The target is IbpA, an HSP20 family molecular chaperone from Armatimonas.

Target sequence: MTRFTEEALRAFLDNQGGISRFWQPAADVHETDGELVIKLELAGATIETLSVTLSGDGRHLTVSGARGESPAERRLVCHQLEIYFGPFERTFEIPDDFRVEREGITATLKNGFLTIRLPERARVPTRSIPISQE

Starting nanobody, numbered sequentially along the chain: EVQVVESGGGLVQPGGSLRLSCAASGFSSTEYINNMGWYRQAPGNQHERVAIIFRTGFTGYPDSVKGRFTISRDNAKNTGYLQMNSLKSEDTAVYYCATQLVRPGDELLLYWGQGTQVTVSS

Backbone model:
Amino acid sequence: MTRFTEEALRAFLDNQGGISRFWQPAADVHETDGELVIKLELAGATIETLSVTLSGDGRHLTVSGARGESPAERRLVCHQLEIYFGPFERTFEIPDDFRVEREGITATLKNGFLTIRLPERARVPTRSIPISQE
Amino acid sequence: EVQVVESGGGLVQPGGSLRLSCAASGFSSTEYINNMGWYRQAPGNQHERVAIIFRTGFTGYPDSVKGRFTISRDNAKNTGYLQMNSLKSEDTAVYYCATQLVRPGDELLLYWGQGTQVTVSS
């Protein structure tokens, strides 16, 4: 972990209940066969600083972590700075009709993209309790 | 099969202390715990992270519990602990342990325990 990434992680961890403003990575959300897929653009992030959290009611998924700038070079003059480095966080609302199976959530970091797969809870696999008598 | 089991909840008076434990098991030798976190959910609220510890030993706490709660982990036992001191009525909640494993290929797997109730009341 670089010094800049470490400092950003510490700032994020120290401000969990604070009012710090975090950047929000760009993200796509789509459904595929049996899954909700969330893909975040996280160039420069590393797996060691990522945290993926699903709320107790299964309605909100939060991705948080830190992205450090790694160049050792000194900056003499800055002409344009647009890339944010430091803590990031984004919360996604799970569609109302999508019931997440908690035991199966995966997240994979590859080529600067974090892909989170949330499997849909299968139909009750052992039995159903019908509401109406049929 | 991966299991995450919390213990240590209960009823305590304001100013009291409790220690929660979180035991993770059932993962292979090629997997490791990236972080363990403690989250709480009170009636009418979404979950709040109250502590997190990474494999490196770095820890984090929100201002609401900083100085009162301490997280630790025993990597040999795959167990995390949350020491809660100076408890207040607003700390009443169900506390959940969340464990995130890393699998080969930079894949994170998210597991939650079923929760343990902490009630702070005179």

Every structure and effect reported here comes from computational prediction rather than measurement.

The first mutant changes glutamine 100 to asparagine in the binder's CDR3. Gln100 lies against Ser51 and Val52 on a target strand, hydrogen-bonding to the serine and to the valine's backbone. The sequence containing this replacement is predicted to bind the target far more tightly. Asn100 keeps both interactions with Val52 but leaves Ser51, while binder Tyr39 loses its hydrogen bond to target Thr53. Lost contacts do not explain the gain, though the shorter amide may reach the strand with less strain. This mutant becomes the reference, the design on which further replacements are made and judged.

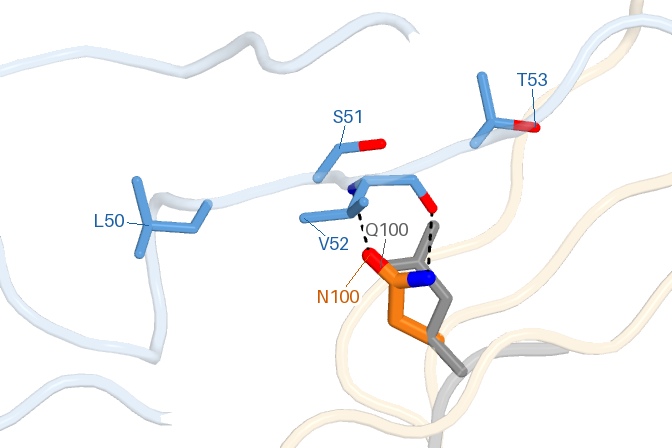
Glutamine 100 to asparagine beside target Ser51, Val52 and Thr53, with the old side chain gray, the new one orange and target residues blue. These views use one predicted model apiece and draw its polar contacts as dashes; the text counts only contacts that most of the models share.

The next mutant changes isoleucine 52 to leucine and threonine 59 to alanine, both in CDR2. Ile52 only grazes target Ser51, and Thr59 has no lasting contact. Against the target, the pair makes for a better predicted binder. Leu52 settles against Phe12 and Leu13 on a target helix, and Ala59 brushes Leu13. Improved hydrophobic packing is a possible reason, but neither replacement can be credited separately. Both are carried forward.

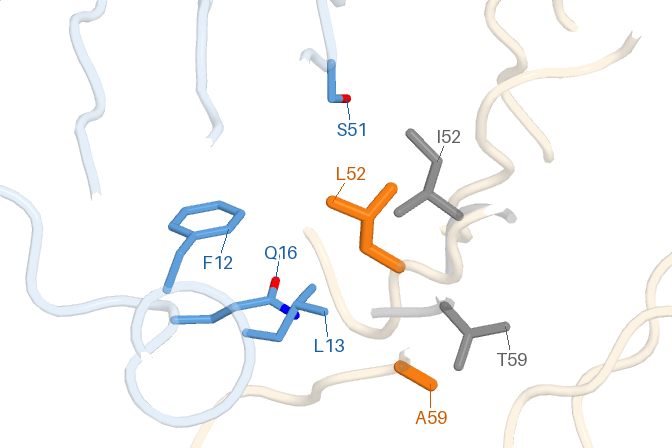
Isoleucine 52 to leucine and threonine 59 to alanine, with target Phe12, Leu13, Gln16 and Ser51.

Glycine 60 to phenylalanine alters a CDR2 residue whose backbone hydrogen-bonds to target Gln16. In this binder, the replacement reduces predicted binding. The ring meets target Leu9, Arg10 and Leu13, but the backbone bond disappears. Fitting a rigid ring against the helix may cost more than the added packing returns, and Gly60 stays.

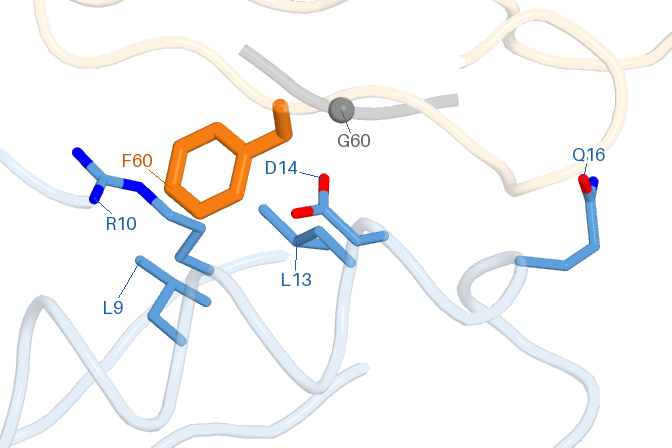
Glycine 60 to phenylalanine, with target Leu9, Arg10, Leu13 and Gln16.

Phenylalanine 54 to tyrosine adds a hydroxyl to a CDR2 ring lodged between the target's helical Leu9 and Leu13 and its Glu48, Thr49 and Leu50. The replacement is a computed loss for binding. Tyr54 hydrogen-bonds to the backbones of Thr49 and Leu50 but no longer packs against Leu13 or Leu50, and binder Asn35 loses hold of target Ser51. The site appears to favor nonpolar packing, and Phe54 is retained.

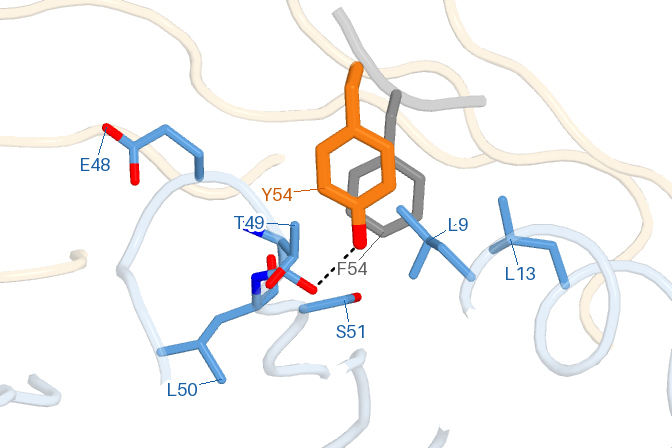
Phenylalanine 54 to tyrosine, with target Leu9, Leu13, Thr49 and Leu50.

Asparagine 100 to leucine is combined with leucine 110 to proline in CDR3. Asn100 bonds to the backbone of target Val52, while Leu110 rests on target Val52, Thr53 and Ile105. Relative to the reference, the pair greatly weakens the modelled association and is discarded. No reliable bound arrangement emerges. Leucine cannot supply the amide's hydrogen bond and proline restricts the backbone, so either could be responsible.

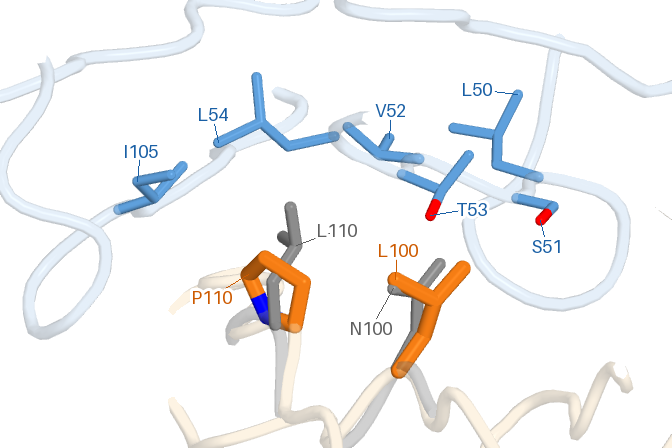
Asparagine 100 to leucine and leucine 110 to proline, overlaid on the reference pose near target Val52, Thr53 and Ile105.

Valine 102 to alanine trims a CDR3 side chain that touches target Ile47. The alanine form is predicted to grip the target more tightly. Ala102 makes no persistent contact itself, but binder Leu110 gains a main-chain hydrogen bond with target Ile105. The smaller residue may let the loop lie better along that strand. This mutant becomes the reference.

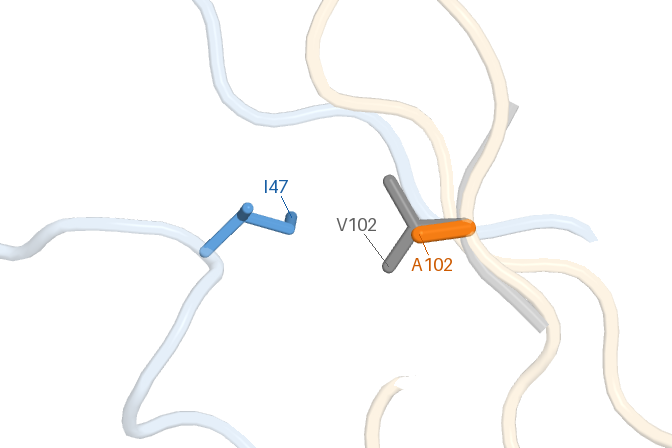
Valine 102 to alanine, with target Ile47.

Leucine 52 to isoleucine restores the original CDR2 residue where leucine contacts target Phe12, Leu13 and Ser51. The resulting sequence is expected to bind about as tightly. Ile52 only skims target Leu13, Gln16 and Ser51, which suggests that leucine's closer packing is dispensable in this background. The reference keeps Leu52.

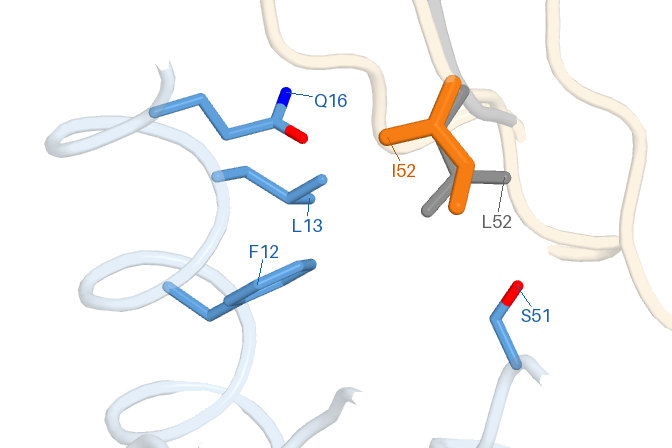
Leucine 52 to isoleucine, with target Phe12, Leu13, Gln16 and Ser51.

Another mutant joins glycine 60 to methionine with leucine 110 to aspartate. Gly60 bonds to target Gln16, and Leu110 covers target Val52, Thr53 and Ile105. Together the replacements make for a far worse predicted binder, and neither is kept. The complex is too uncertain for contacts to be read, but placing a charge on a largely hydrophobic patch is a likely cost.

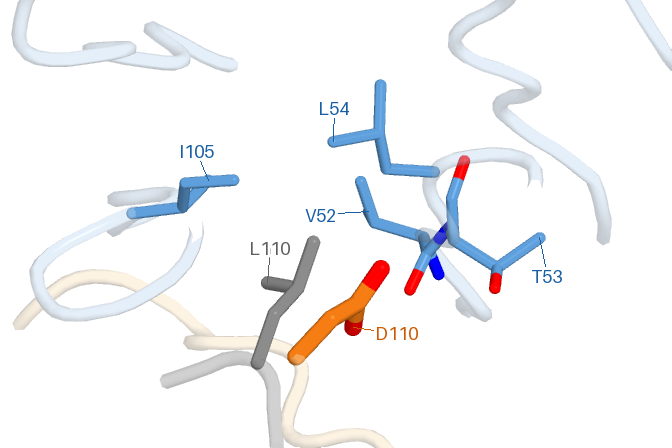
Leucine 110 to aspartate, overlaid on the reference pose near target Val52, Thr53, Leu54 and Ile105.

Asparagine 35 to arginine changes a CDR1 residue that hydrogen-bonds to target Ser51 and to the backbone of target Leu50. In this binder, the replacement sharply reduces computed binding. The nanobody cannot be placed with confidence, perhaps because a long, charged side chain does not fit where a compact amide meets the strand. Asn35 stays.

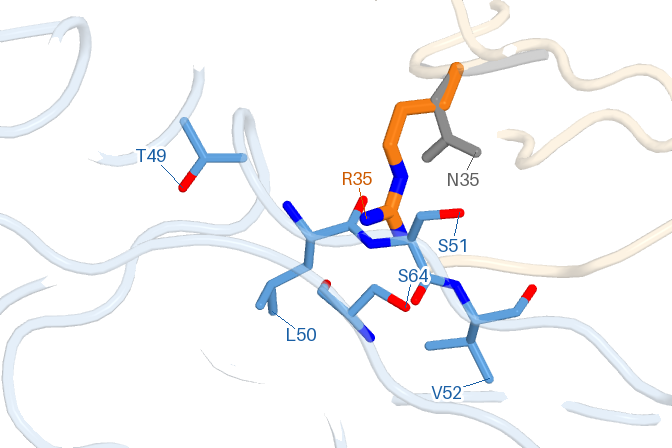
Asparagine 35 to arginine, overlaid on the reference pose near target Leu50, Ser51 and Val52.

Threonine 30 to glycine, in CDR1, is paired with glycine 60 to methionine. Thr30 has no regular partner, whereas Gly60 has its backbone bond to target Gln16. The combination is roughly binding-neutral in the prediction and is not adopted. Gly30 remains unengaged, Met60 lightly touches target Glu89, and the bond to Gln16 is lost. Methionine thus seems tolerable, pointing to the aspartate at binder position 110 as the main cause of the earlier loss.

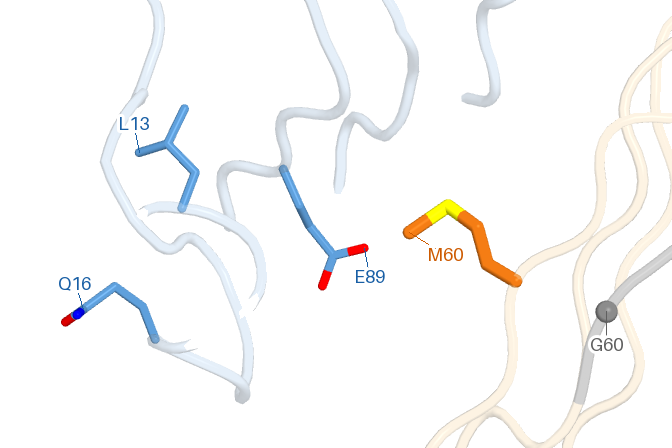
Glycine 60 to methionine, with target Leu13, Gln16 and Glu89.

Alanine 59 to threonine and asparagine 100 to glutamine bring back two starting residues. Ala59 brushes target Leu13, and Asn100 holds target Val52. Relative to the reference, the pair greatly weakens the predicted association and is dropped. Thr59 has no stable contact, while Gln100 keeps the Val52 backbone bond and again presses on target Ser51. Binder Asn35 loses its bond to that serine, and binder Phe54 and Gly60 release target Leu13 and Gln16, respectively. Given the first mutant, the longer amide is the likelier cause, possibly through crowding.

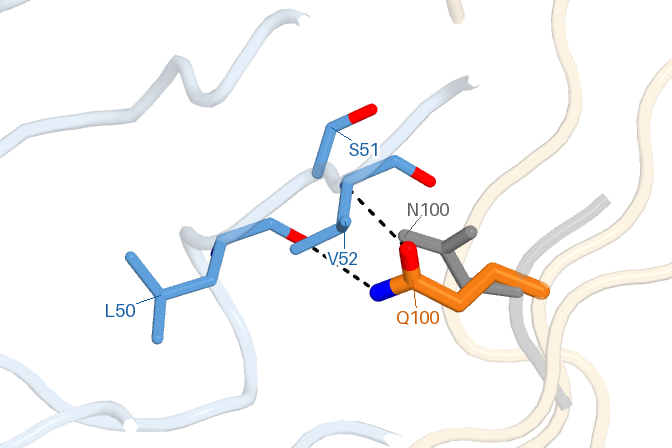
Asparagine 100 to glutamine, with target Leu50, Ser51 and Val52.

Leucine 110 to phenylalanine enlarges the CDR3 residue that sits on target Val52, Thr53 and Ile105. The phenylalanine form is modelled to grip the target about as tightly. Its ring retains packing with Thr53 and Ile105 and reaches target Leu54, but Val52 and the main-chain bond to Ile105 are lost, and binder Trp112 leaves Leu54. The patch apparently accepts either hydrophobic residue. Leu110 remains.

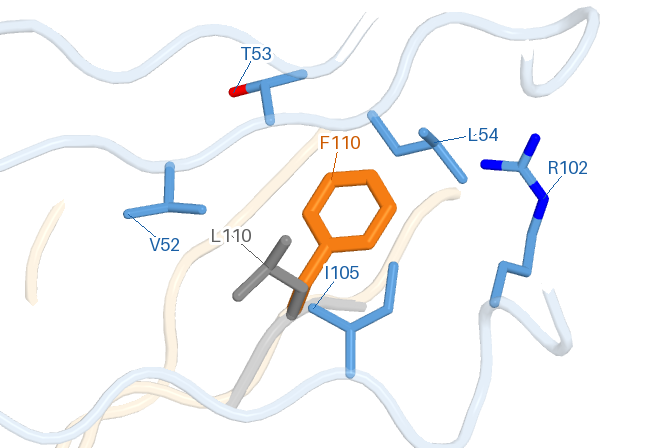
Leucine 110 to phenylalanine, with target Val52, Thr53, Leu54 and Ile105.

Asparagine 35 to tyrosine is tested with leucine 108 to phenylalanine. Asn35 bonds to target Leu50 and Ser51, while Leu108 in CDR3 touches target Ile47 and pairs with the backbone of target Ala107. The sequence containing both is predicted to bind far more loosely and is set aside. It yields no dependable complex. Either ring could crowd the interface, although the arginine result casts suspicion on position 35.

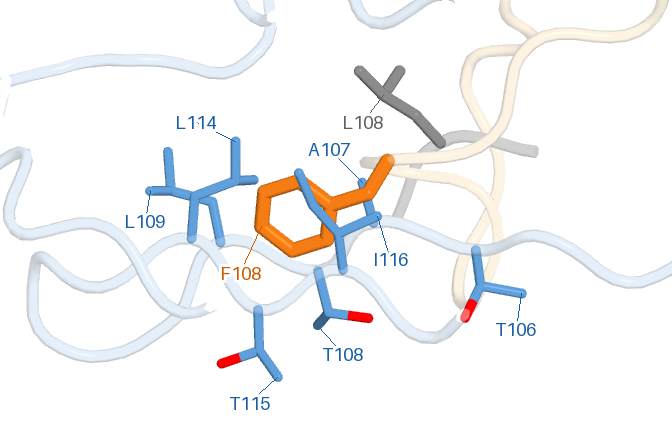
Leucine 108 to phenylalanine, overlaid on the reference pose near target Thr106, Ala107, Thr108 and Leu109.

Leucine 52 to isoleucine returns alongside phenylalanine 58 to tyrosine in CDR2. Leu52 contacts target Phe12, Leu13 and Ser51, and Phe58 lies on the target helix at Glu6, Leu9 and Arg10. The pair makes for an essentially unchanged predicted binder. Ile52 again makes only glancing contacts, while Tyr58 gains a hydrogen bond to Glu6 and leaves Leu9, plausibly an even trade. The reference stands.

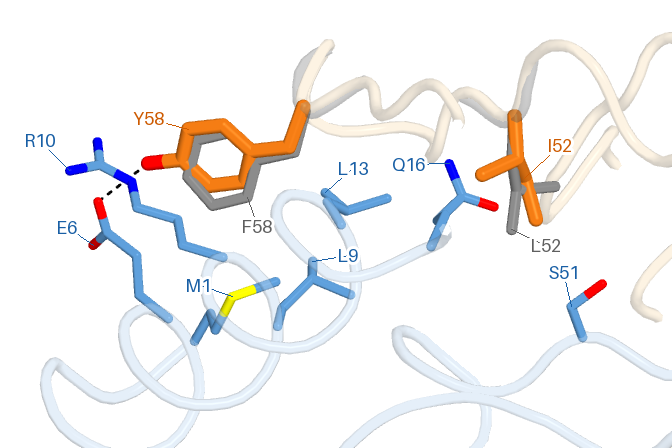
Leucine 52 to isoleucine and phenylalanine 58 to tyrosine, with target Glu6, Leu9, Arg10 and Leu13.

Asparagine 100 to isoleucine removes the amide beside the backbone of target Val52. In this binder, the replacement severely reduces expected binding and is rejected. No trustworthy placement is found. A branched, nonpolar side chain probably leaves the target backbone without its hydrogen-bond partner, consistent with the mutant that carries leucine here.

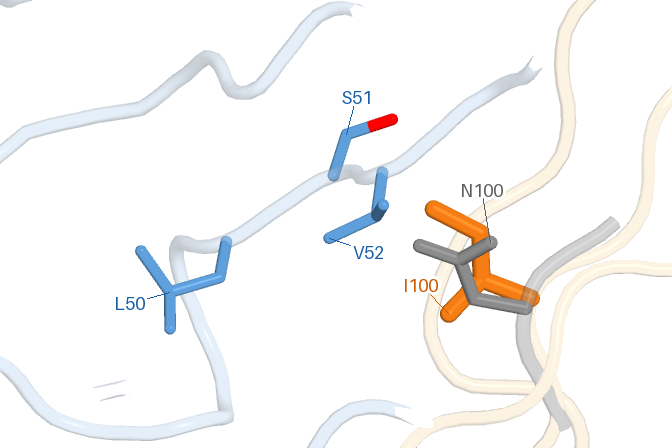
Asparagine 100 to isoleucine, overlaid on the reference pose near target Leu50, Ser51 and Val52.

The best design overall carries isoleucine 52 to leucine, threonine 59 to alanine, glutamine 100 to asparagine and valine 102 to alanine. Its interface is confidently modelled, and it is predicted to bind far better than the starting nanobody.

Final sequence: EVQVVESGGGLVQPGGSLRLSCAASGFSSTEYINNMGWYRQAPGNQHERVALIFRTGFAGYPDSVKGRFTISRDNAKNTGYLQMNSLKSEDTAVYYCATNLARPGDELLLYWGQGTQVTVSS

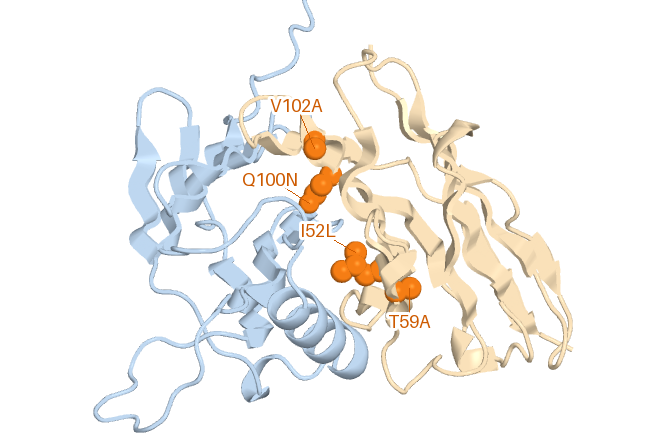
The final complex, with the target pale blue, the binder pale orange and side chains that differ from the start as orange spheres.

Against this target, the predictions favor short amides at binder positions 35 and 100, hydrogen-bonded to the target strand from Leu50 to Val52. In CDR3 they favor a small residue at 102 and leucine or phenylalanine at 110, with binder Asp106, Leu108 and Leu110 pairing through their backbones with target Leu109, Ala107 and Ile105. The target helix is met by hydrophobic CDR2 residues: phenylalanine at 54, phenylalanine or tyrosine at 58, and leucine or isoleucine at 52.

The predictions disfavor longer or nonpolar side chains at binder position 100, arginine at 35, tyrosine at 54 and phenylalanine at 60. Aspartate or proline at 110, tyrosine at 35 and phenylalanine at 108 are also suspect, although they appear only in paired replacements. Overall, a close fit along the target's strands appears to count for more than added bulk.